Designing a minibinder against ribosomal silencing factor RsfS

A surface that mixes aromatic and aliphatic side chains with acids and bases poses a chemical problem: a binder must cover the greasy parts without stripping water from charges it cannot pair. This site on ribosomal silencing factor RsfS, from Bacteroidota, is such a surface, and the binder is a helical protein of 65 residues.

Target sequence: MNSHTKVQQRELTTEALNELIIESIQDIKGKNIIKLDMRKLDDAPTDYFIICEGDSNTQVKAIADHIQKRLKREADTFASHVEGDRNALWVCIDYFTTVAHVFHKERRSFYELESLWSDAQVTEYKSL

Starting binder: SKLDEAKEELKELIERLIEKFKGKSLAKKFLERLLETVKEKSDQMGFDDVETILNIAAFLVRKNN

Here is the predicted structure of the unmutated complex.
């Protein structure tokens, strides 16, 4: 029980969840990775968005699949819903407190997603 | 064309979804941004973009409920 007690995968903090999502994106060389902290915005539907992009539909699918596989394997954590994975232009992966957004690079600026959360605290992460 | 019809139906759907949000809401602002994207960038959109926006609009409604 030591590993389960110290790292209770069902009870990982949102911060630990977010770091695992980010690491998973980095594993597949996702780019322009940001985290939006929306907890101080009263009308936000969730606490965090994590946003990144891939260079191709294949890479977008790979990033999205890897996030889900790693979170399931390492944290026993399952997305409540996944949207957009078929055409892989914009994939949303809902983990309740955090929604991961994986864009095809040509669609990220097209939708101007980040401008909607200009009041959110932004953290940038390096791609690998 | 079929694509033009799909774009028009998408705009009408998003407009109806926005009307269901009677107060201030980040989901409403998101839907409004998507609607403006459809209006402003219509000539750059294909069927895959219409499908993507439909899926995200449905996600936003579900997440806000």
């Amino acid at each position: 029980m030591n590993s389960h007690t110290k790292v209770q995968q069902r009870e990982l903090t949102t911060e630990a969840l977010n770091e695992l999502i980010i690491e998973s994106i980095q594993d597949i060389k996702g780019k322009n990775i940001i985290k939006l902290d929306m907890r101080k915005l009263d009308d936000a539907p969730t606490d965090y968005f994590i946003i990144c992009e891939g260079d191709s539909n294949t890479q977008v699918k790979a990033i999205a699949d890897h996030i889900q596989k790693r979170l399931k394997r390492e944290a026993d954590t399952f997305a409540s819903h996944v949207e957009g994975d078929r055409n892989a232009l914009w994939v949303c992966i809902d983990y309740f407190t955090t929604v991961a957004h994986v864009f095809h690079k040509e669609r990220r600026s097209f939708y101007e997603l980040e401008s909607l959360w200009s009041d959110a605290q932004v953290t940038e992460y390096k791609s690998l | 064309s079929k694509l033009d019809e799909a774009k028009e139906e998408l705009k009408e759907l998003i407009e109806r979804l926005i009307e269901k949000f009677k107060g201030k809401s980040l989901a409403k602002k998101f839907l409004e941004r998507l609607l403006e994207t459809v209006k402003e960038k219509s000539d750059q959109m294909g069927f895959d973009d219409v499908e993507t926006i439909l899926n995200i609009a449905a996600f936003l409604v579900r997440k806000n409920n």

All structures here are computed, and the effect of each change is inferred from a model's assessment of the interface rather than measured. Each candidate is made from the running best, initially the starting binder, and compared with it. Changes are carried forward only when they improve the prediction.

Q: Binder Thr52, in helix 3, hydrogen-bonds to target Asn87 and rests against target Trp90. How does Thr52Ser affect recognition of the target?

A: Predicted recognition looks essentially the same. Serine gives up the Trp90 contact but keeps the hydrogen bond, suggesting that threonine's methyl group is dispensable.

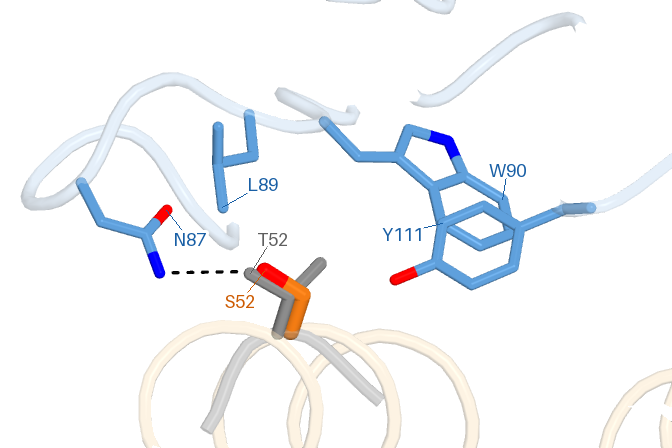
Thr52Ser, with the old side chain in gray, the new one in orange, and target Asn87, Leu89, Trp90 and Tyr111 in blue. Each close-up shows one of several predicted models, with close polar atoms joined by dashes; the text counts only contacts that most of the models share.

Q: Binder Arg33, in helix 2, forms a salt bridge with target Glu112 and touches target Leu116. With Arg33Lys, is binding tightened or loosened?

A: Seemingly neither, in the model. Lysine keeps both partners, so either positive side chain appears to serve.

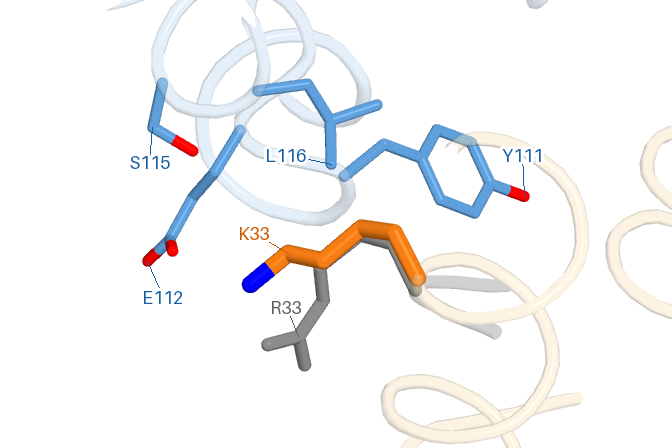
Arg33Lys beside target Tyr111, Glu112, Ser115 and Leu116.

Q: Binder Asp49, in helix 3, makes a salt bridge with target Arg107. Does Asp49Ala cost us anything in binding?

A: Yes, predicted binding weakens. Alanine only grazes target Arg107 and Tyr111. Binder Asp48 takes over the pairing with Arg107, but apparently cannot make up the loss.

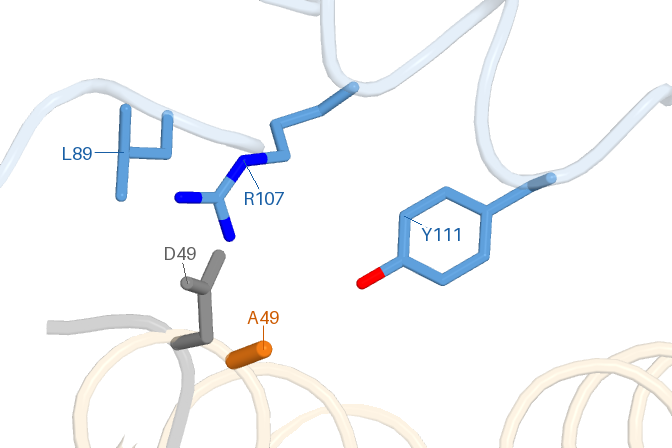
Asp49Ala with target Leu89, Arg107 and Tyr111.

Q: Asp49Lys reverses the charge of that same partner of target Arg107. What is the effect on recognition?

A: Predicted recognition suffers. The model cannot place the lysine with any certainty, but trading a salt bridge for a like charge near arginine is a plausible cause.

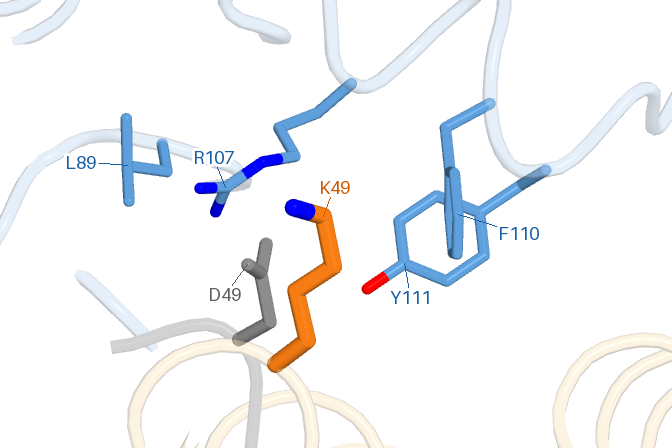
Asp49Lys with target Leu89, Arg107, Phe110 and Tyr111.

Q: Binder Lys29, in helix 2, just brushes target Leu116. Does Lys29Arg tighten or loosen binding?

A: Neither, by the look of the prediction. Arginine merely skims target Ser115 and Leu116, probably too lightly to matter.

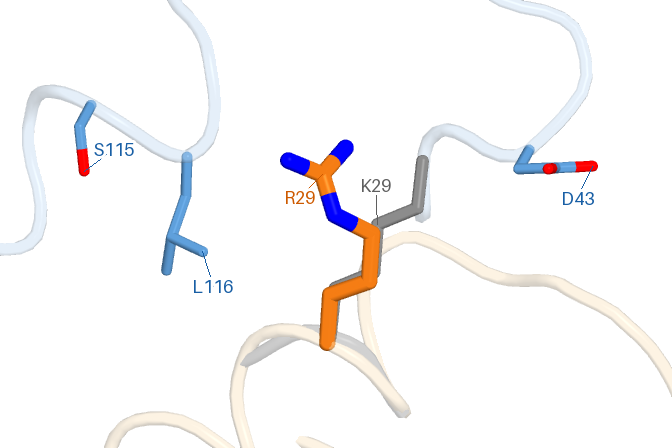
Lys29Arg near target Asp43, Ser115 and Leu116.

Q: Binder Glu51, in helix 3, pairs with the charge of target Arg86. Is there a cost to Glu51Gln?

A: No cost; modelled binding holds. Glutamine finds no lasting partner on the target. The lost salt bridge may be worth little, as is common where water competes for the charges.

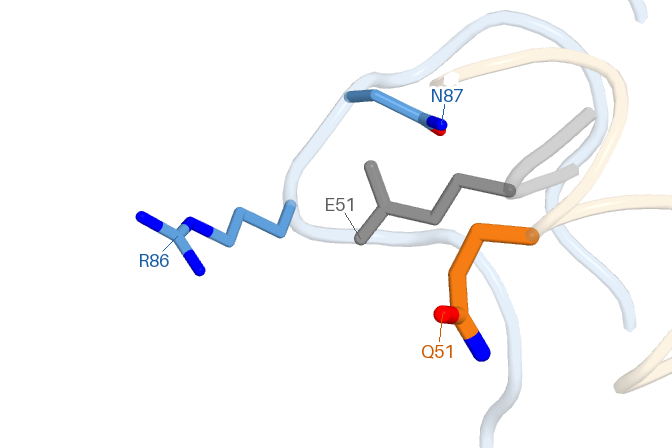
Glu51Gln beside target Arg86 and Asn87.

Q: Binder Arg62, in helix 3, lies against target His81 and forms a salt bridge with target Asp94. What does Arg62Glu do to recognition?

A: Computed recognition is about the same. Glutamate loses the bridge and scarcely reaches His81, while binder Arg33 gains a hydrogen bond to target Ser115. The bridge seems either minor or readily offset.

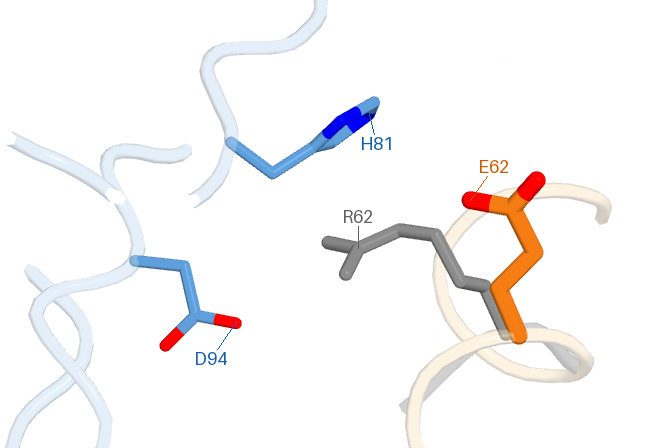
Arg62Glu with target His81 and Asp94.

Q: Binder Ile56, in helix 3, sits on the target's strand residues Trp90 and Cys92. With Ile56Met, is binding tightened or loosened?

A: Tightened, by the look of the model, and this candidate becomes the running best. Methionine keeps both contacts and reaches target Glu83, while binder Thr52 now meets target Tyr111. A longer, unbranched and flexible side chain probably follows this surface more closely.

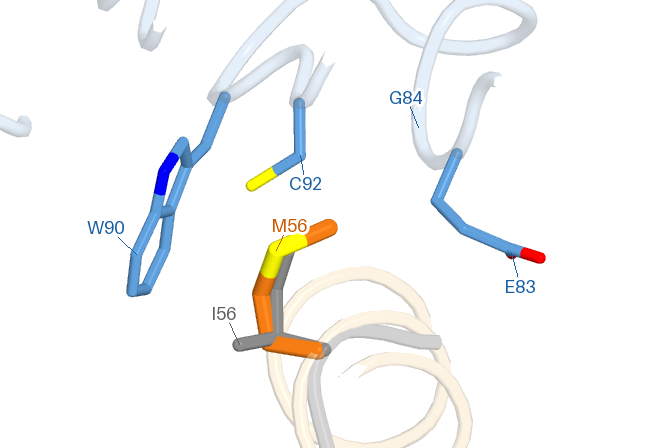
Ile56Met with target Glu83, Gly84, Trp90 and Cys92.

Q: Binder Thr52 now touches target Trp90 and Tyr111 while hydrogen-bonding to target Asn87. Does Thr52Tyr cost us anything?

A: Yes, a great deal of predicted binding is lost. Tyrosine leans on target Asn87 and Leu89, without the hydrogen bond or either aromatic contact. Binder Leu34 also leaves target Trp90, and binder Met45 leaves target Phe110, suggesting that the bulky ring disturbs the wider fit.

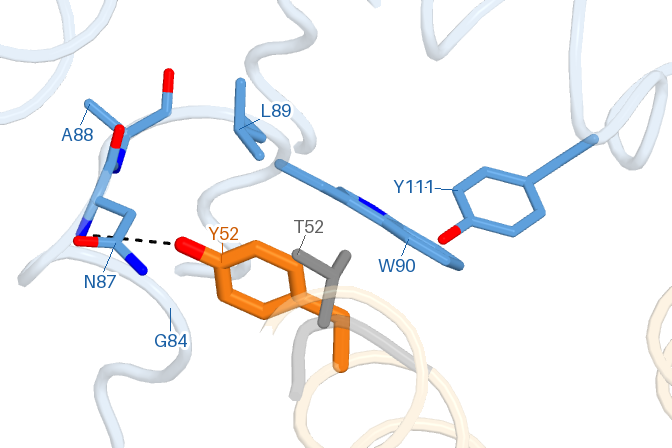
Thr52Tyr among target Asn87, Leu89, Trp90 and Tyr111.

Q: Binder Thr37, in helix 2, rests on target Phe110. How does Thr37Ile affect recognition?

A: Recognition looks essentially unchanged in the prediction. Isoleucine touches both target Phe110 and Tyr111, while contacts shift around binder Leu26. The extra nonpolar surface seems to bring no net benefit.

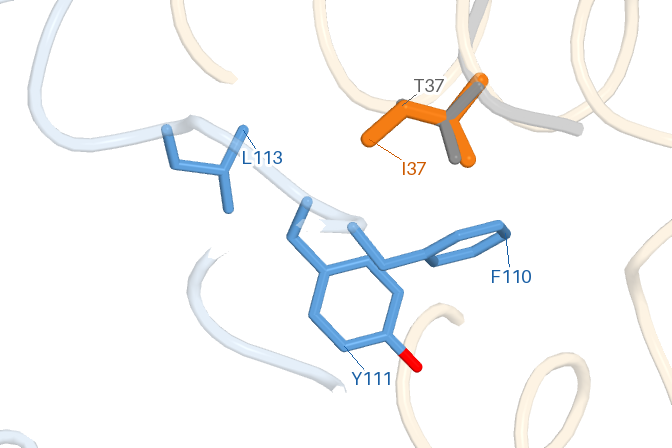
Thr37Ile beside target Phe110, Tyr111 and Leu113.

Q: With Met56 in the binder, its Arg33 touches target Leu113 and Leu116 and holds target Glu112 by a salt bridge and a hydrogen bond to the backbone. Does Arg33Lys tighten or loosen binding in this setting?

A: Seemingly neither, as computed. Lysine drops the hydrogen bond but retains the bridge and the leucine contacts, which appear sufficient.

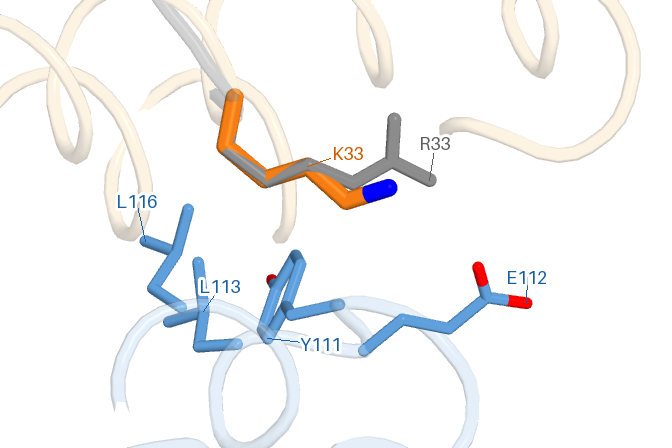
Arg33Lys with target Tyr111, Glu112, Leu113 and Leu116.

Q: Binder Phe59, in helix 3, spans target Glu83, Cys92, Asp94 and Val99. Does Phe59Ile cost any binding?

A: Yes, predicted binding falls. Isoleucine keeps Glu83 and Cys92 but misses Asp94 and Val99. Although hydrophobic, it probably lacks the reach and flat face needed to cover these strands.

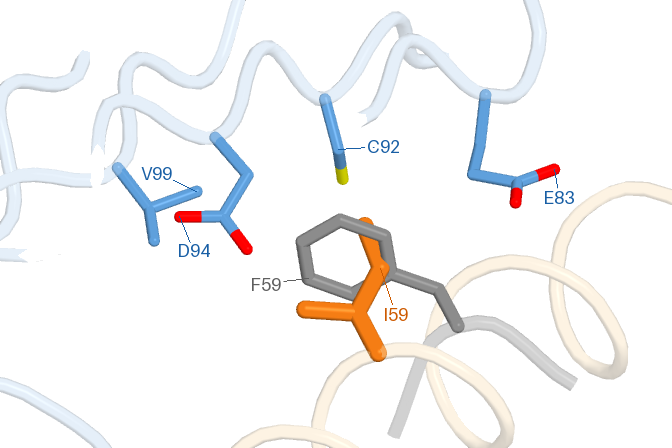
Phe59Ile with target Glu83, Cys92, Asp94 and Val99.

Q: Binder Leu26, in helix 2, touches target Ala44, Pro45 and Leu116, and its backbone hydrogen-bonds to that of target Asp43. What is the effect of Leu26Phe on recognition?

A: Predicted recognition improves greatly, giving a new running best. The ring nestles among target Met38, Leu41, Asp43, Ala44, Pro45, Phe49 and Trp117, and binder Ser25 now hydrogen-bonds to Asp43. Phenylalanine likely fills a largely hydrophobic pocket that leucine only partly occupies, outweighing the loss of binder Arg33's salt bridge to target Glu112.

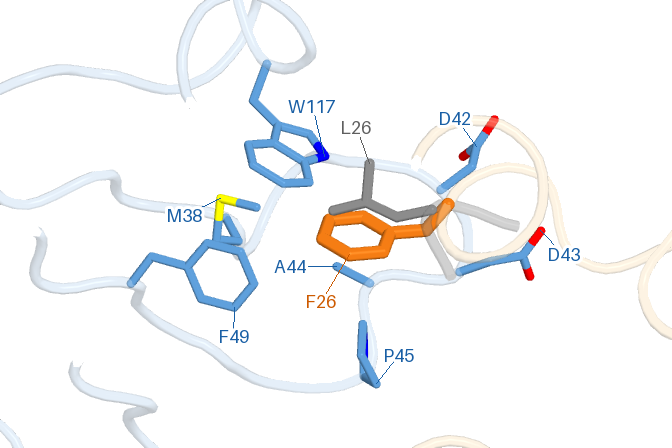
Leu26Phe with target Met38, Asp43, Ala44, Pro45, Phe49 and Trp117.

Q: Binder Phe59 still covers target Glu83, Cys92, Asp94 and Val99, while binder Arg62 touches target His81 and now pairs with Glu83. With Phe59Asn and Arg62Glu together, is binding tightened or loosened?

A: Loosened sharply, according to the model. Asparagine hydrogen-bonds to His81 but abandons the ring's contacts, and glutamate has no settled partner. The earlier single changes point to the missing ring as the likelier cause, though this pair cannot apportion the blame.

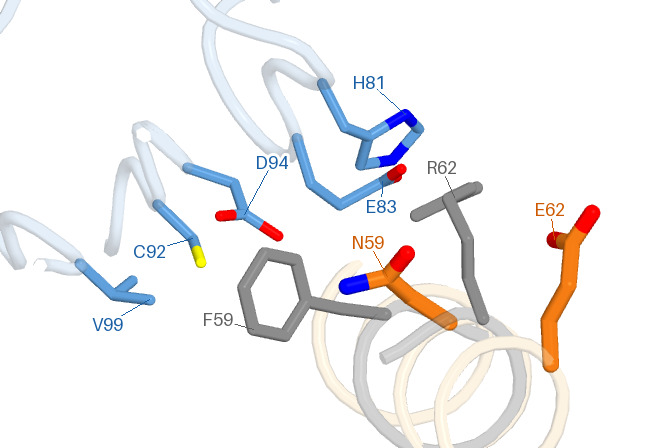
Phe59Asn and Arg62Glu with target His81, Glu83, Cys92, Asp94 and Val99.

Q: Binder Gly23, in a loop, grazes target Asp43, and binder Thr52 hydrogen-bonds to target Asn87 and touches target Trp90. Do Gly23Gln and Thr52Gln together cost us anything?

A: Yes, predicted binding drops steeply. Binder Gln23 stays marginal, while binder Gln52 lies against Trp90 and bonds to its backbone instead of to Asn87. Binder Asp48 also loses its backbone hydrogen bond to Asn87. Crowding at position 52 would fit the serine and tyrosine results, but neither glutamine is tested alone.

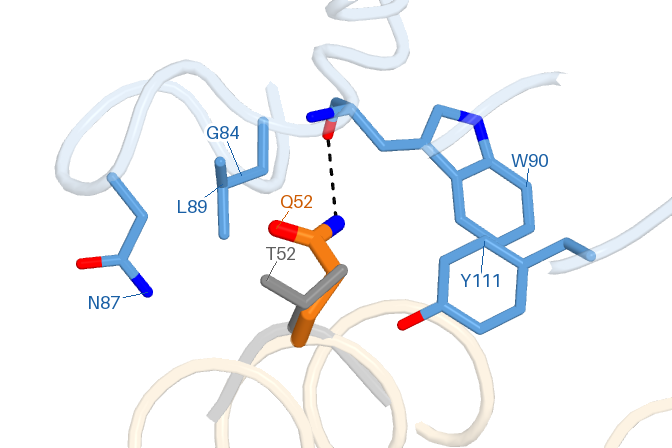
Thr52Gln among target Asn87, Leu89, Trp90 and Tyr111.

Q: Binder Asp49 retains its salt bridge to target Arg107. How does Asp49Tyr affect recognition?

A: Modelled recognition suffers badly. Tyrosine hydrogen-bonds to Arg107 and lies against it and target Phe110, but offers no negative charge. Taken with alanine and lysine, this suggests that a compact acid suits the position.

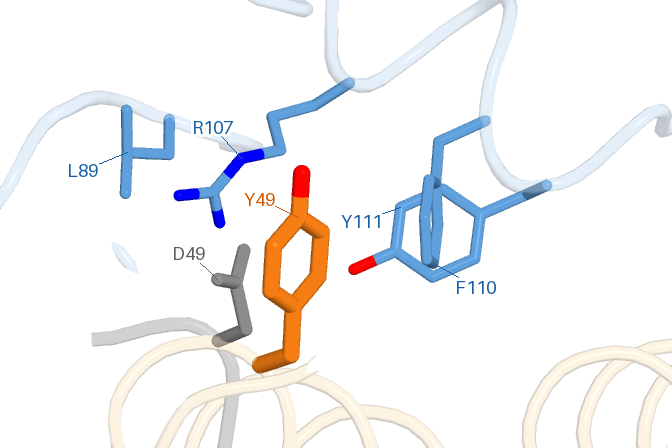
Asp49Tyr with target Leu89, Arg107, Phe110 and Tyr111.

Q: Binder Met56 lies across target Glu83, Trp90 and Cys92. Does Met56Arg tighten or loosen binding?

A: It loosens predicted binding considerably. Arginine still meets Trp90 and Cys92 and hydrogen-bonds to the Trp90 backbone, but binder Phe26 and Phe30 both lose target Trp117. Placing a large charged group on this mostly nonpolar patch probably costs more than the bond repays.

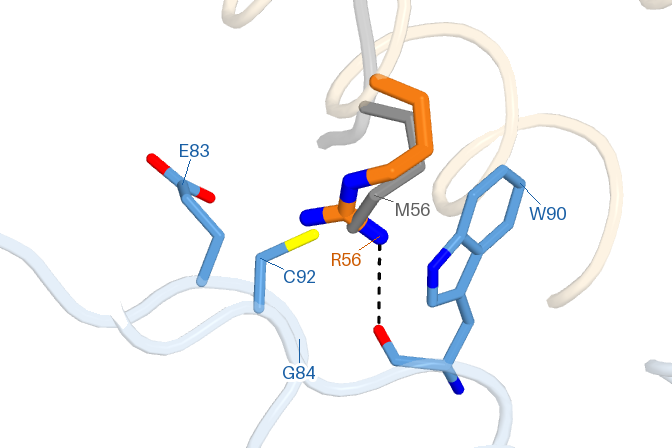
Met56Arg with target Glu83, Gly84, Trp90 and Cys92.

Q: In helix 3, binder Ile53 touches target Tyr111, while binder Leu60 has no consistent target contact. Is there a cost to combining Ile53Val and Leu60Ile?

A: No, the pair gains predicted binding, and both changes join the running best. Valine keeps Tyr111, isoleucine just brushes target Pro45, and binder Asp48 settles against target Asn87. These contacts do not clearly explain the gain, and neither change can be credited alone.

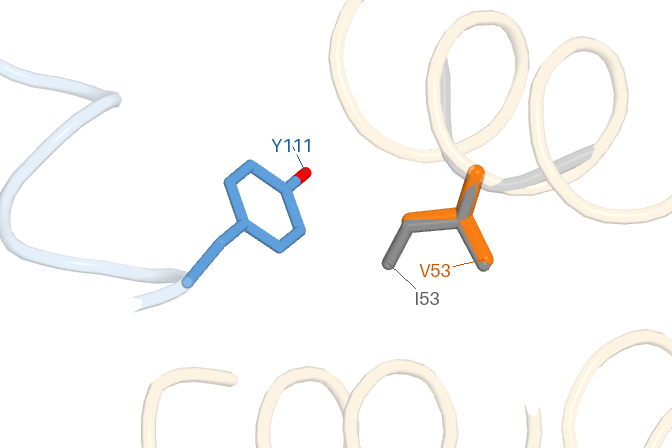
Ile53Val beside target Tyr111.

Q: Binder Asn64, at the end of helix 3, lightly skims target Asp43 and Pro45. What does Asn64Phe do to recognition?

A: Predicted recognition looks much the same, so the change is not kept. The ring rests on Pro45, but binder Ser25 and Lys63 lose hydrogen bonds to target Asp43 and the backbone of target Phe96, respectively, while others form elsewhere. Gains and losses may cancel.

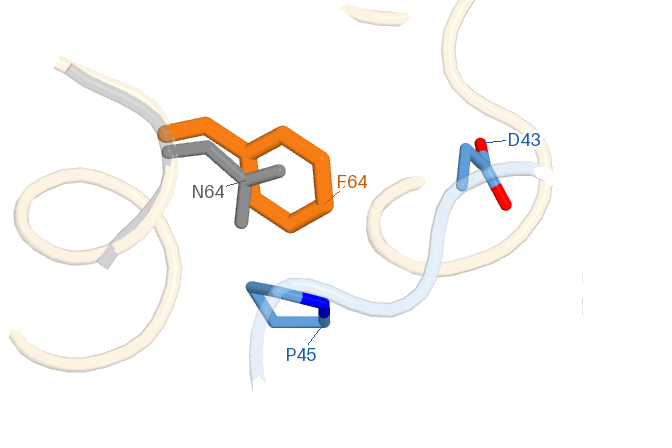
Asn64Phe near target Asp43 and Pro45.

The best design overall carries Leu26Phe, Ile53Val, Ile56Met and Leu60Ile. Its interface is modelled with confidence, and its predicted binding is far better than that of the starting binder.

Final binder: SKLDEAKEELKELIERLIEKFKGKSFAKKFLERLLETVKEKSDQMGFDDVETVLNMAAFIVRKNN

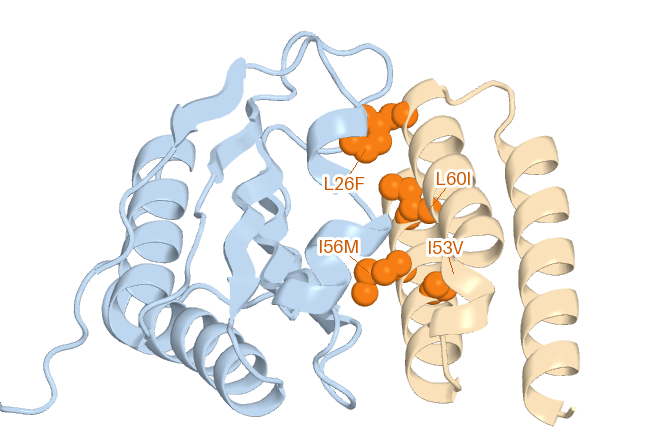
The whole final complex, with the target in pale blue, the binder in pale orange, and side chains that differ from the start as orange spheres.

The predictions favor well-fitted hydrophobic side chains at binder positions 26, 56 and 59. Phenylalanine at 26 occupies the pocket lined by target Met38, Pro45, Phe49 and Trp117, methionine at 56 covers target Trp90 and Cys92, and phenylalanine at 59 extends that cover to target Val99. Valine at 53 and isoleucine at 60 are favored as a pair. Binder Phe30 and Leu34 also meet target Trp90, though no candidate tests their importance.

Among polar contacts, the predictions favor aspartate at binder position 49, facing target Arg107, and a small hydroxyl-bearing residue at 52, facing target Asn87. Binder positions 29, 33, 37, 51, 62 and 64 tolerate the single changes tried, so a modelled salt bridge is not necessarily an important one. The things to avoid, by these predictions, are removing the acid at 49, adding bulk at 52, putting a positive charge at 56 and giving up the ring at 59.